Designing a minibinder against dephospho-CoA kinase, one variant at a time

Dephospho-CoA kinase carries out the last step of coenzyme A synthesis, using ATP to phosphorylate dephospho-CoA. The version here comes from Pseudomonadota, and the sequence may be a single domain of the protein.

Target, dephospho-CoA kinase: MLVALTGGIGSGKSTVSRHFEELGVPVIDTDLIAREQVAPGMPALQEIINQFGRQVLDADGRLNRARLRQIVFDAPEKRRQLEQILHPRIRAEVARHLQRLDTPYAVVVVPLLLESGHNYSADRILVVDLPEALQIERIEQRDALSEIQIRQILAAQTDRASRRAIADDLIENSGDLAALKAATEQLHEKYLRLSAR

The binder is a small helical protein of 81 residues.
Starting minibinder: SLILSVLYTEEELREVFREIKRNFERYLEEGDEEALDEAIEILRRLKSFFGSKSELYSAIIKYAGDDPKFARRLIAAAAAQ

The structures and outcomes below were all computed, none measured, so any effect on binding is a prediction.

The target's site is mostly helical. One part mixes greasy residues (Val38, Leu68, Val72, Phe73, Leu82, Leu86, Ile90) with arginines (Arg35, Arg65, Arg69, Arg79) and the acidic Asp31 and Glu83. A second part runs through Ala156, Ile153 and Gln149, near the loop residue Ile9. The binder's helix 1 and helix 3 covered the first part, and helices 4 and 5 the second. Each variant below was compared with the current lead, which at first was the starting design.

S5R, V6D and Y8W on the target: probable impairment, and a plain one. All three sit at or just after helix 1. Binder Ser5 had hydrogen-bonded to target Asp31, while Arg5 packed on Ile9 instead. Val6 had packed on Ala34, Val38 and Leu86; Asp6 swapped that for salt bridges with Arg35 and Arg65. Trp8 kept Tyr8's contact with Arg69 and added Phe73. A likely reason is that a charged residue at 6 gave up a greasy pocket, though the whole pose also shifted. The starting design stayed the lead.

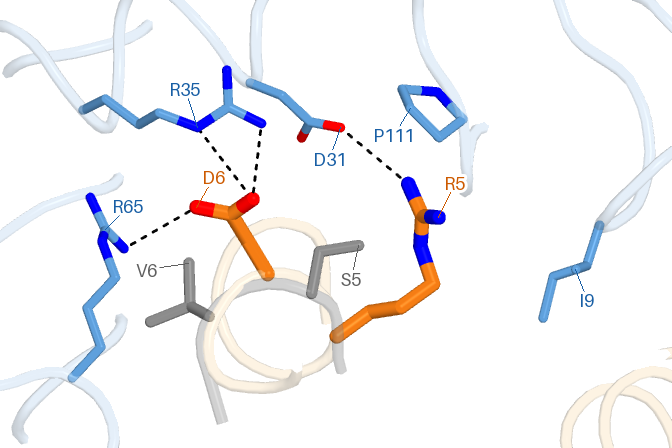
V6D and S5R in close-up, with target residues Ile9, Asp31, Arg35, Arg65 and Pro111; the old side chain is gray, the new one orange and the target's residues blue. Only one of the repeated predictions is pictured each time, with dashes for its possible hydrogen bonds; the text follows the consensus of the predictions, so the two can differ.

Annotation for S1D, S54D, I61V and R72E: predicted affinity-neutral. Asp1, at the binder's start, gained a salt bridge with target Arg79. In helix 4, Asp54 left Ser54's contact with Ala156 for Gln157 and sat near Glu115, a like charge. Val61 lost Ile61's packing on Ile9, and in helix 5 Glu72 kept only the Gln149 part of Arg72's contacts. Gains and losses may have roughly cancelled. The lead was unchanged.

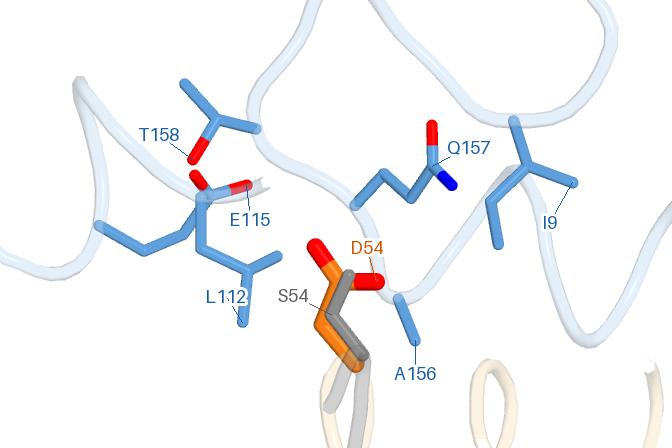
S54D in close-up, with target residues Ile9, Leu112, Glu115, Ala156, Gln157 and Thr158.

For the variant with R72Y and I75V, both in helix 5, binding to the target probably persisted unchanged. Arg72 had packed on Leu145 and Gln149; Tyr72 packed on Ile9, Ile139 and Ile153. Val75 kept Ile153, lost Gln149 and gained Ile9. The pose moved, and binder Lys62 formed a salt bridge with Asp31. An aromatic ring suits these isoleucines, which may have offset what the arginine gave up. The starting design remained the lead.

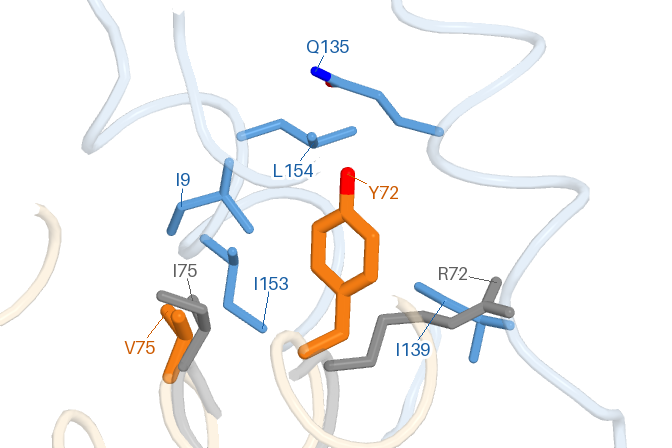
R72Y and I75V in close-up, with target residues Ile9, Gln135, Ile139, Ile153 and Leu154.

E10H, F49W and Y57F on the target: probable impairment, and a large one. In the lead, Glu10 had no steady contact, Phe49 in helix 3 packed on Arg69, Val72 and Phe73, and Tyr57 in helix 4 packed on Ile153 and Ala156. The variant could not be placed reliably on the target, so its new contacts can't be read. The bulkier tryptophan may have fitted poorly where Phe49 had been, but the three substitutions can't be separated. The lead was kept.

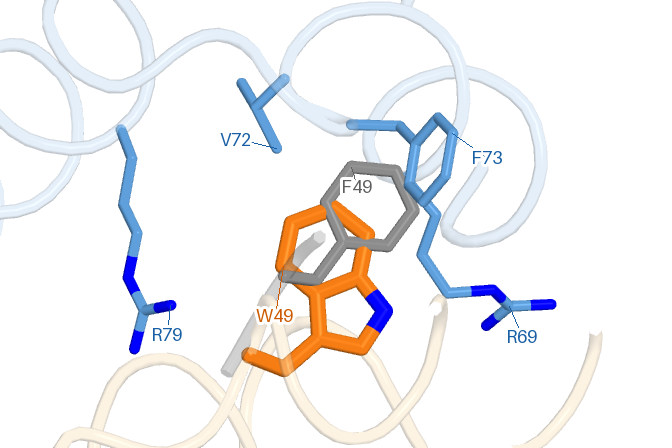
F49W in close-up, with target residues Arg69, Val72, Phe73 and Arg79.

Annotation for E55K and R72Q: predicted strongly affinity-reducing. Glu55 in helix 4 had packed on target Leu112, and Arg72 in helix 5 had packed on Leu145 and Gln149. No trustworthy placement came out of the modelling. E55K reversed a charge and R72Q removed one, and either change could have hurt. The starting design was still the lead.

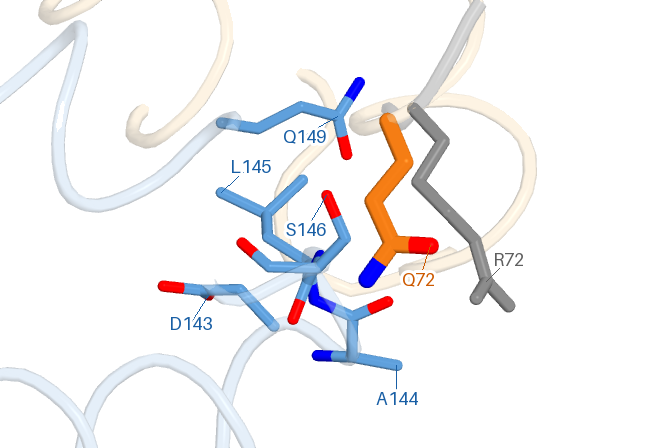
R72Q in close-up, with target residues Asp143, Ala144, Leu145, Ser146 and Gln149.

For the variant with E12P and S54Q, binding to the target probably deteriorated, and by a wide margin. Glu12 in helix 2 had held a salt bridge with Arg69, and Ser54 had packed on Ala156. The prediction gave no dependable complex. Proline is a poor fit inside a helix and cannot carry glutamate's charge, which is a plausible cause, but the larger Gln54 may have contributed. The lead did not change.

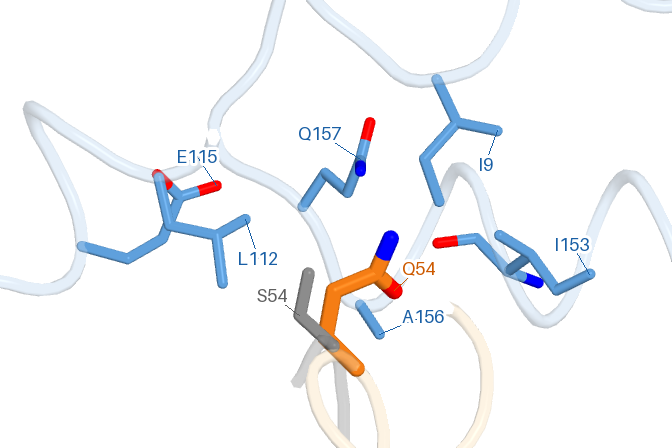
S54Q in close-up, with target residues Ile9, Leu112, Glu115, Ile153, Ala156 and Gln157.

E12D, S48G, A76V and A79L on the target: probable impairment, of plain size. Asp12 kept the salt bridge with Arg69. In helix 3, Gly48 lost Ser48's packing on Phe73. In helix 5, Val76 and Leu79 gained contacts with Leu145 and Ile153, while Tyr57 lost Ala156. Glycine has no side chain to offer Phe73, which may be part of the story, but the contacts don't settle it. The starting design held on as lead.

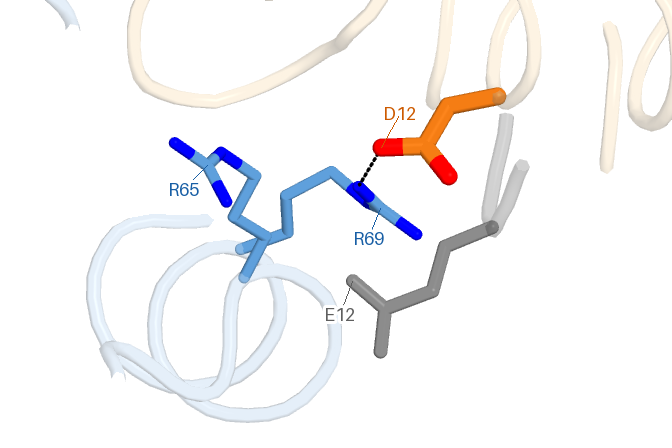
E12D in close-up, with target residues Arg65 and Arg69.

Annotation for Y8Q, S58V and I61R: predicted strongly affinity-reducing. Tyr8, in the loop after helix 1, had packed on Arg69. In helix 4, Ser58 had only grazed Ile9, while Ile61 had packed on it. The variant's position on the target was too uncertain to read. Arg61 put a charge where a greasy side chain had met Ile9, a likely problem, though losing the tyrosine ring may also have counted. The lead stayed put.

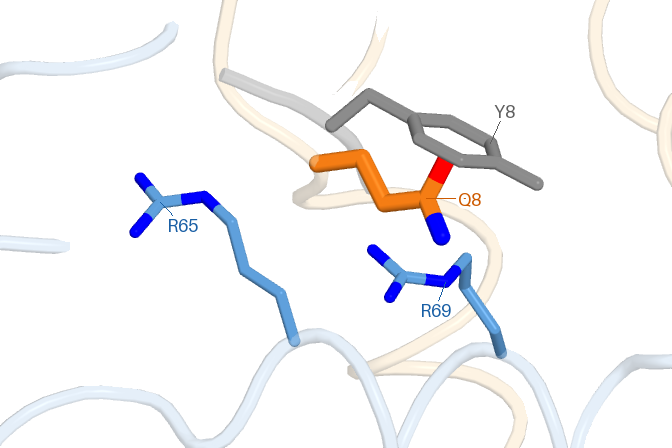
Y8Q in close-up, with target residues Arg65 and Arg69.

For the variant with I3L, S5A, S48A and S54A, binding to the target probably improved, by a plain margin. Leu3 kept Leu82 and Glu83 and traded Leu86 for Arg79. Ala5 lost Ser5's hydrogen bond to Asp31 but still packed there, and its backbone now bonded to Arg35. Ala48 stayed on Phe73, with a backbone hydrogen bond to Arg79, and Ala54 kept Ala156 and added Gln157. Small, nonpolar alanines seem to suit these close contacts. This variant became the current lead.

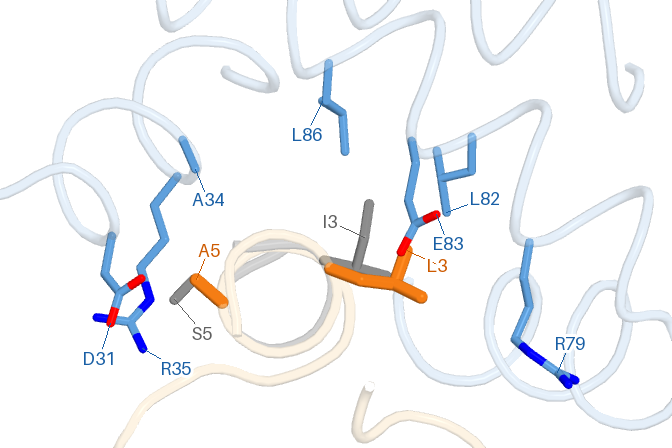
S5A and I3L in close-up, with target residues Asp31, Ala34, Arg35, Arg79, Leu82, Glu83 and Leu86.

V6E, R72Q, A76V and A79D on the target: probable impairment, and a large one. Glu6 kept Val6's packing on Ala34, Val38 and Leu86 and hydrogen-bonded to the backbone of Arg35. Helix 5 fared differently: Gln72, Val76 and Asp79 all lacked steady contact, where Arg72 had packed on Leu145 and Gln149. The loss of that helix's grip is the likelier cause, though V6E can't be cleared. The lead remained the alanine-bearing variant.

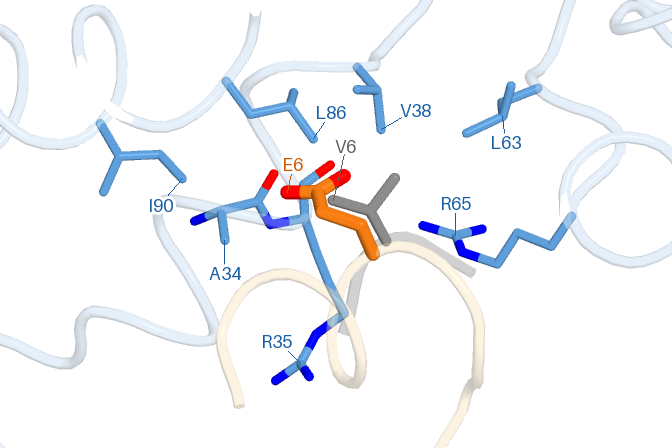
V6E in close-up, with target residues Ala34, Arg35, Val38, Leu63, Arg65, Leu86 and Ile90.

Annotation for V6M, Y8Q, R44F and A71V: predicted strongly affinity-reducing. Val6 had filled the space by Ala34, Val38 and Leu86, and Tyr8 had packed on Arg69; Arg44 and Ala71 had touched the target only lightly. No usable complex was predicted. Glutamine lacks tyrosine's aromatic ring, which may have weakened the hold on Arg69, but four changes came at once. The lead was unchanged.

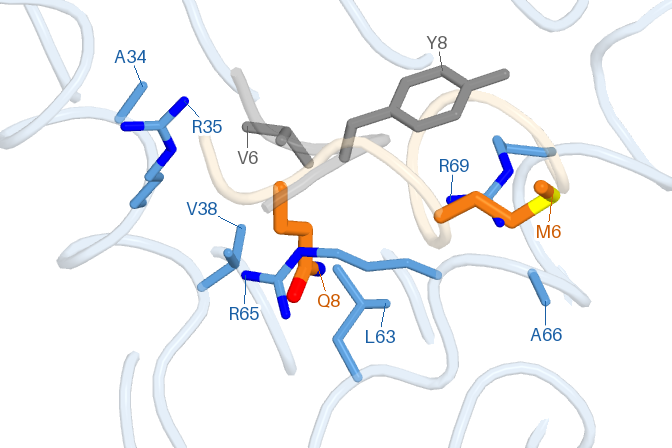
V6M and Y8Q in close-up, with target residues Ala34, Arg35, Val38, Leu63, Arg65, Ala66 and Arg69.

For the variant with L2H, S58D and K62Y, binding to the target probably improved, again plainly. Leu2 had packed on His87 and Ile90; His2 packed on Thr30, Ala34, Ile90 and Pro111 and hydrogen-bonded to Asp31 and Tyr120. In helix 4, Asp58 formed salt bridges with Arg160 and Arg163, and Tyr62 packed on Ile9 and Gly10, where Lys62 had made no steady contact. An acid facing two arginines is a natural match, though the pose shifted too. This variant took over as lead.

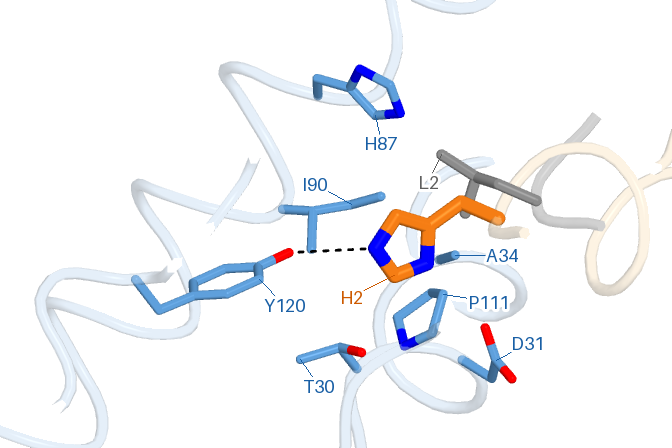
L2H in close-up, with target residues Thr30, Asp31, Ala34, His87, Ile90, Pro111 and Tyr120.

E55D, Y57L and I61Y on the target: probable wash. All three lie in helix 4. Asp55 made a salt bridge with Arg163, which Glu55 had only brushed. Leu57 kept the packing on Ala156, and Tyr61 touched Gln135 as weakly as Ile61 had. With so little contact changed overall, a flat result is unsurprising. The lead stayed as it was.

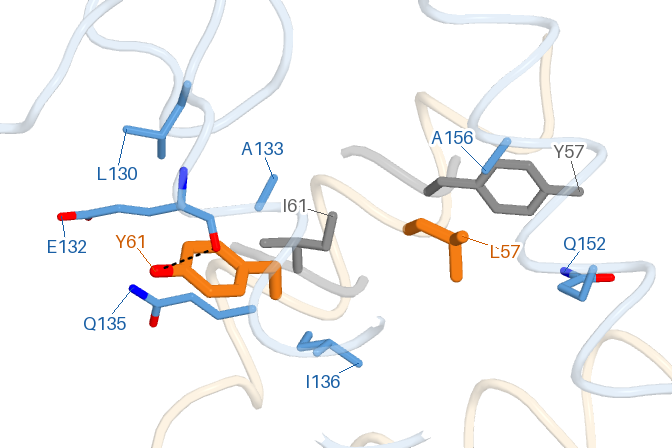
I61Y and Y57L in close-up, with target residues Leu130, Glu132, Ala133, Gln135, Ile136, Gln152 and Ala156.

Annotation for Y62F and A79D: predicted affinity-neutral. Phe62 packed on Ile9 and Gly10 just as Tyr62 had, and Asp79 kept Ala79's contact with Gln152. Elsewhere, salt bridges from Glu12 to Arg65 and from Arg72 to Asp143 disappeared. The ring, more than its hydroxyl, appears to matter at 62. The lead carried on.

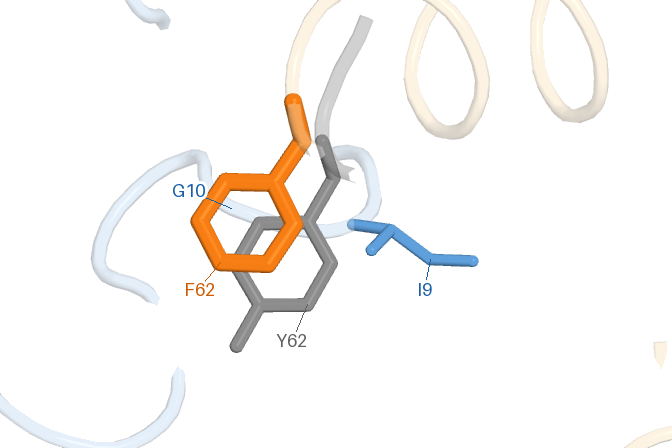
Y62F in close-up, with target residues Ile9 and Gly10.

For the variant with L7M and E12R, binding to the target probably improved, by a plain margin. Met7 in helix 1 kept Leu7's packing on Leu68 and Arg69 and the backbone hydrogen bond to Arg69. Arg12 gave up Glu12's salt bridges with Arg65 and Arg69 and sat near Arg69 with the same charge. That looks unfavorable, so the contacts don't explain the gain. This variant became the lead.

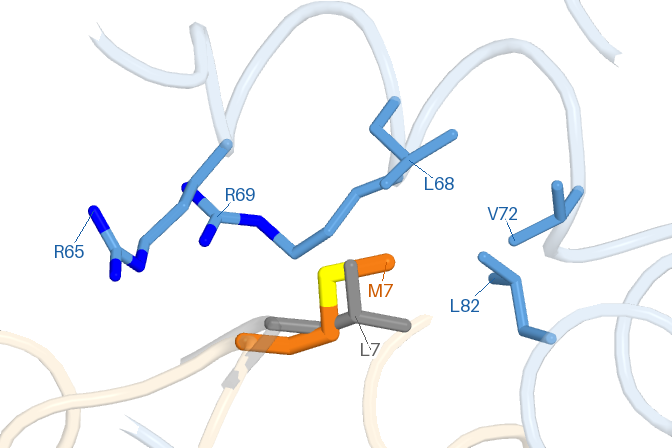
L7M in close-up, with target residues Arg65, Leu68, Arg69, Val72 and Leu82.

A48R and A54G on the target: probable impairment, and a large one. Arg48 still packed on Phe73 and Arg79, but placed a positive charge beside Arg79, and Phe49 lost its contact with that residue. Gly54 gained a backbone hydrogen bond to Asp159, while Asp58 lost its salt bridge with Arg160. Repulsion between the two arginines is a reasonable suspect. The lead was retained.

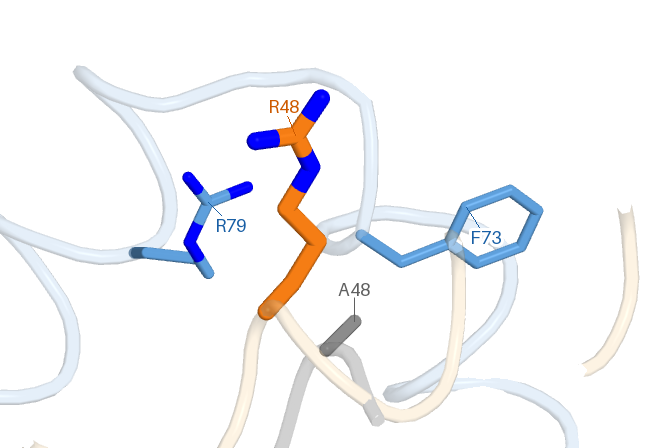
A48R in close-up, with target residues Phe73 and Arg79.

Annotation for H2W, A59N, I61M and R72V: predicted strongly affinity-reducing. His2 had hydrogen-bonded to Asp31, Ile61 had packed on Ala133, Ile136 and Glu137, and Arg72 had a salt bridge with Glu140; Ala59 had only skimmed Ile9. The variant settled into no reliable position. Valine cannot replace arginine's charge at 72, one possible reason among several. The lead was not replaced.

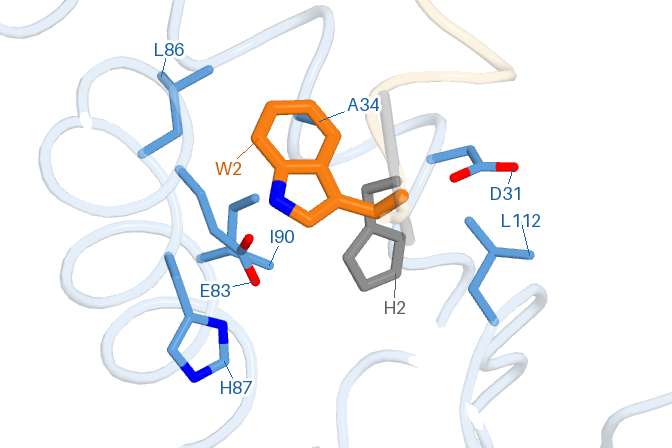
H2W in close-up, with target residues Asp31, Ala34, Glu83, Leu86, His87, Ile90 and Leu112.

The best design overall was therefore the variant with L7M and E12R, which also carried L2H, I3L, S5A, S48A, S54A, S58D and K62Y. Its predicted gain over the starting design was large.
Final minibinder: SHLLAVMYTEERLREVFREIKRNFERYLEEGDEEALDEAIEILRRLKAFFGSKAELYDAIIYYAGDDPKFARRLIAAAAAQ

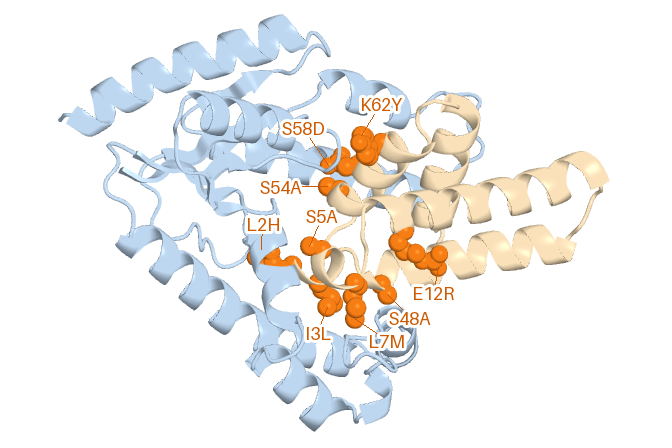
The whole final complex, with the target in pale blue, the binder in pale orange and the side chains that differ from the start as orange spheres.

What does this target want from a binder? Substitutions always came in groups, so these lessons are what the predictions favor, not proof about single residues. In helix 1, they favor a histidine at 2 near Asp31, greasy side chains at 3 and 7, a small alanine at 5 and valine at 6, where Asp, Glu and Met all appeared in weaker variants. Tyrosine at 8 and phenylalanine at 49 are best kept against Arg69 and its neighbors.

Alanine is favored at 48 and 54; glycine, glutamine and arginine turned up there only in losing groups, though aspartate at 54 was tolerated. On helix 4, an acid at 58 suits Arg160, and an aromatic ring at 62 suits Ile9 and Gly10. Position 61 tolerated Val and Tyr, but Arg and Met came with large predicted losses. Arginine at 72 is the safest choice: Glu and Tyr were neutral in company, while Gln and Val fell in poor variants. Position 12 stays a puzzle, since arginine did well beside Arg69. Above all, avoid adding positive charge next to Arg79, or putting charge where greasy contacts hold the binder in place.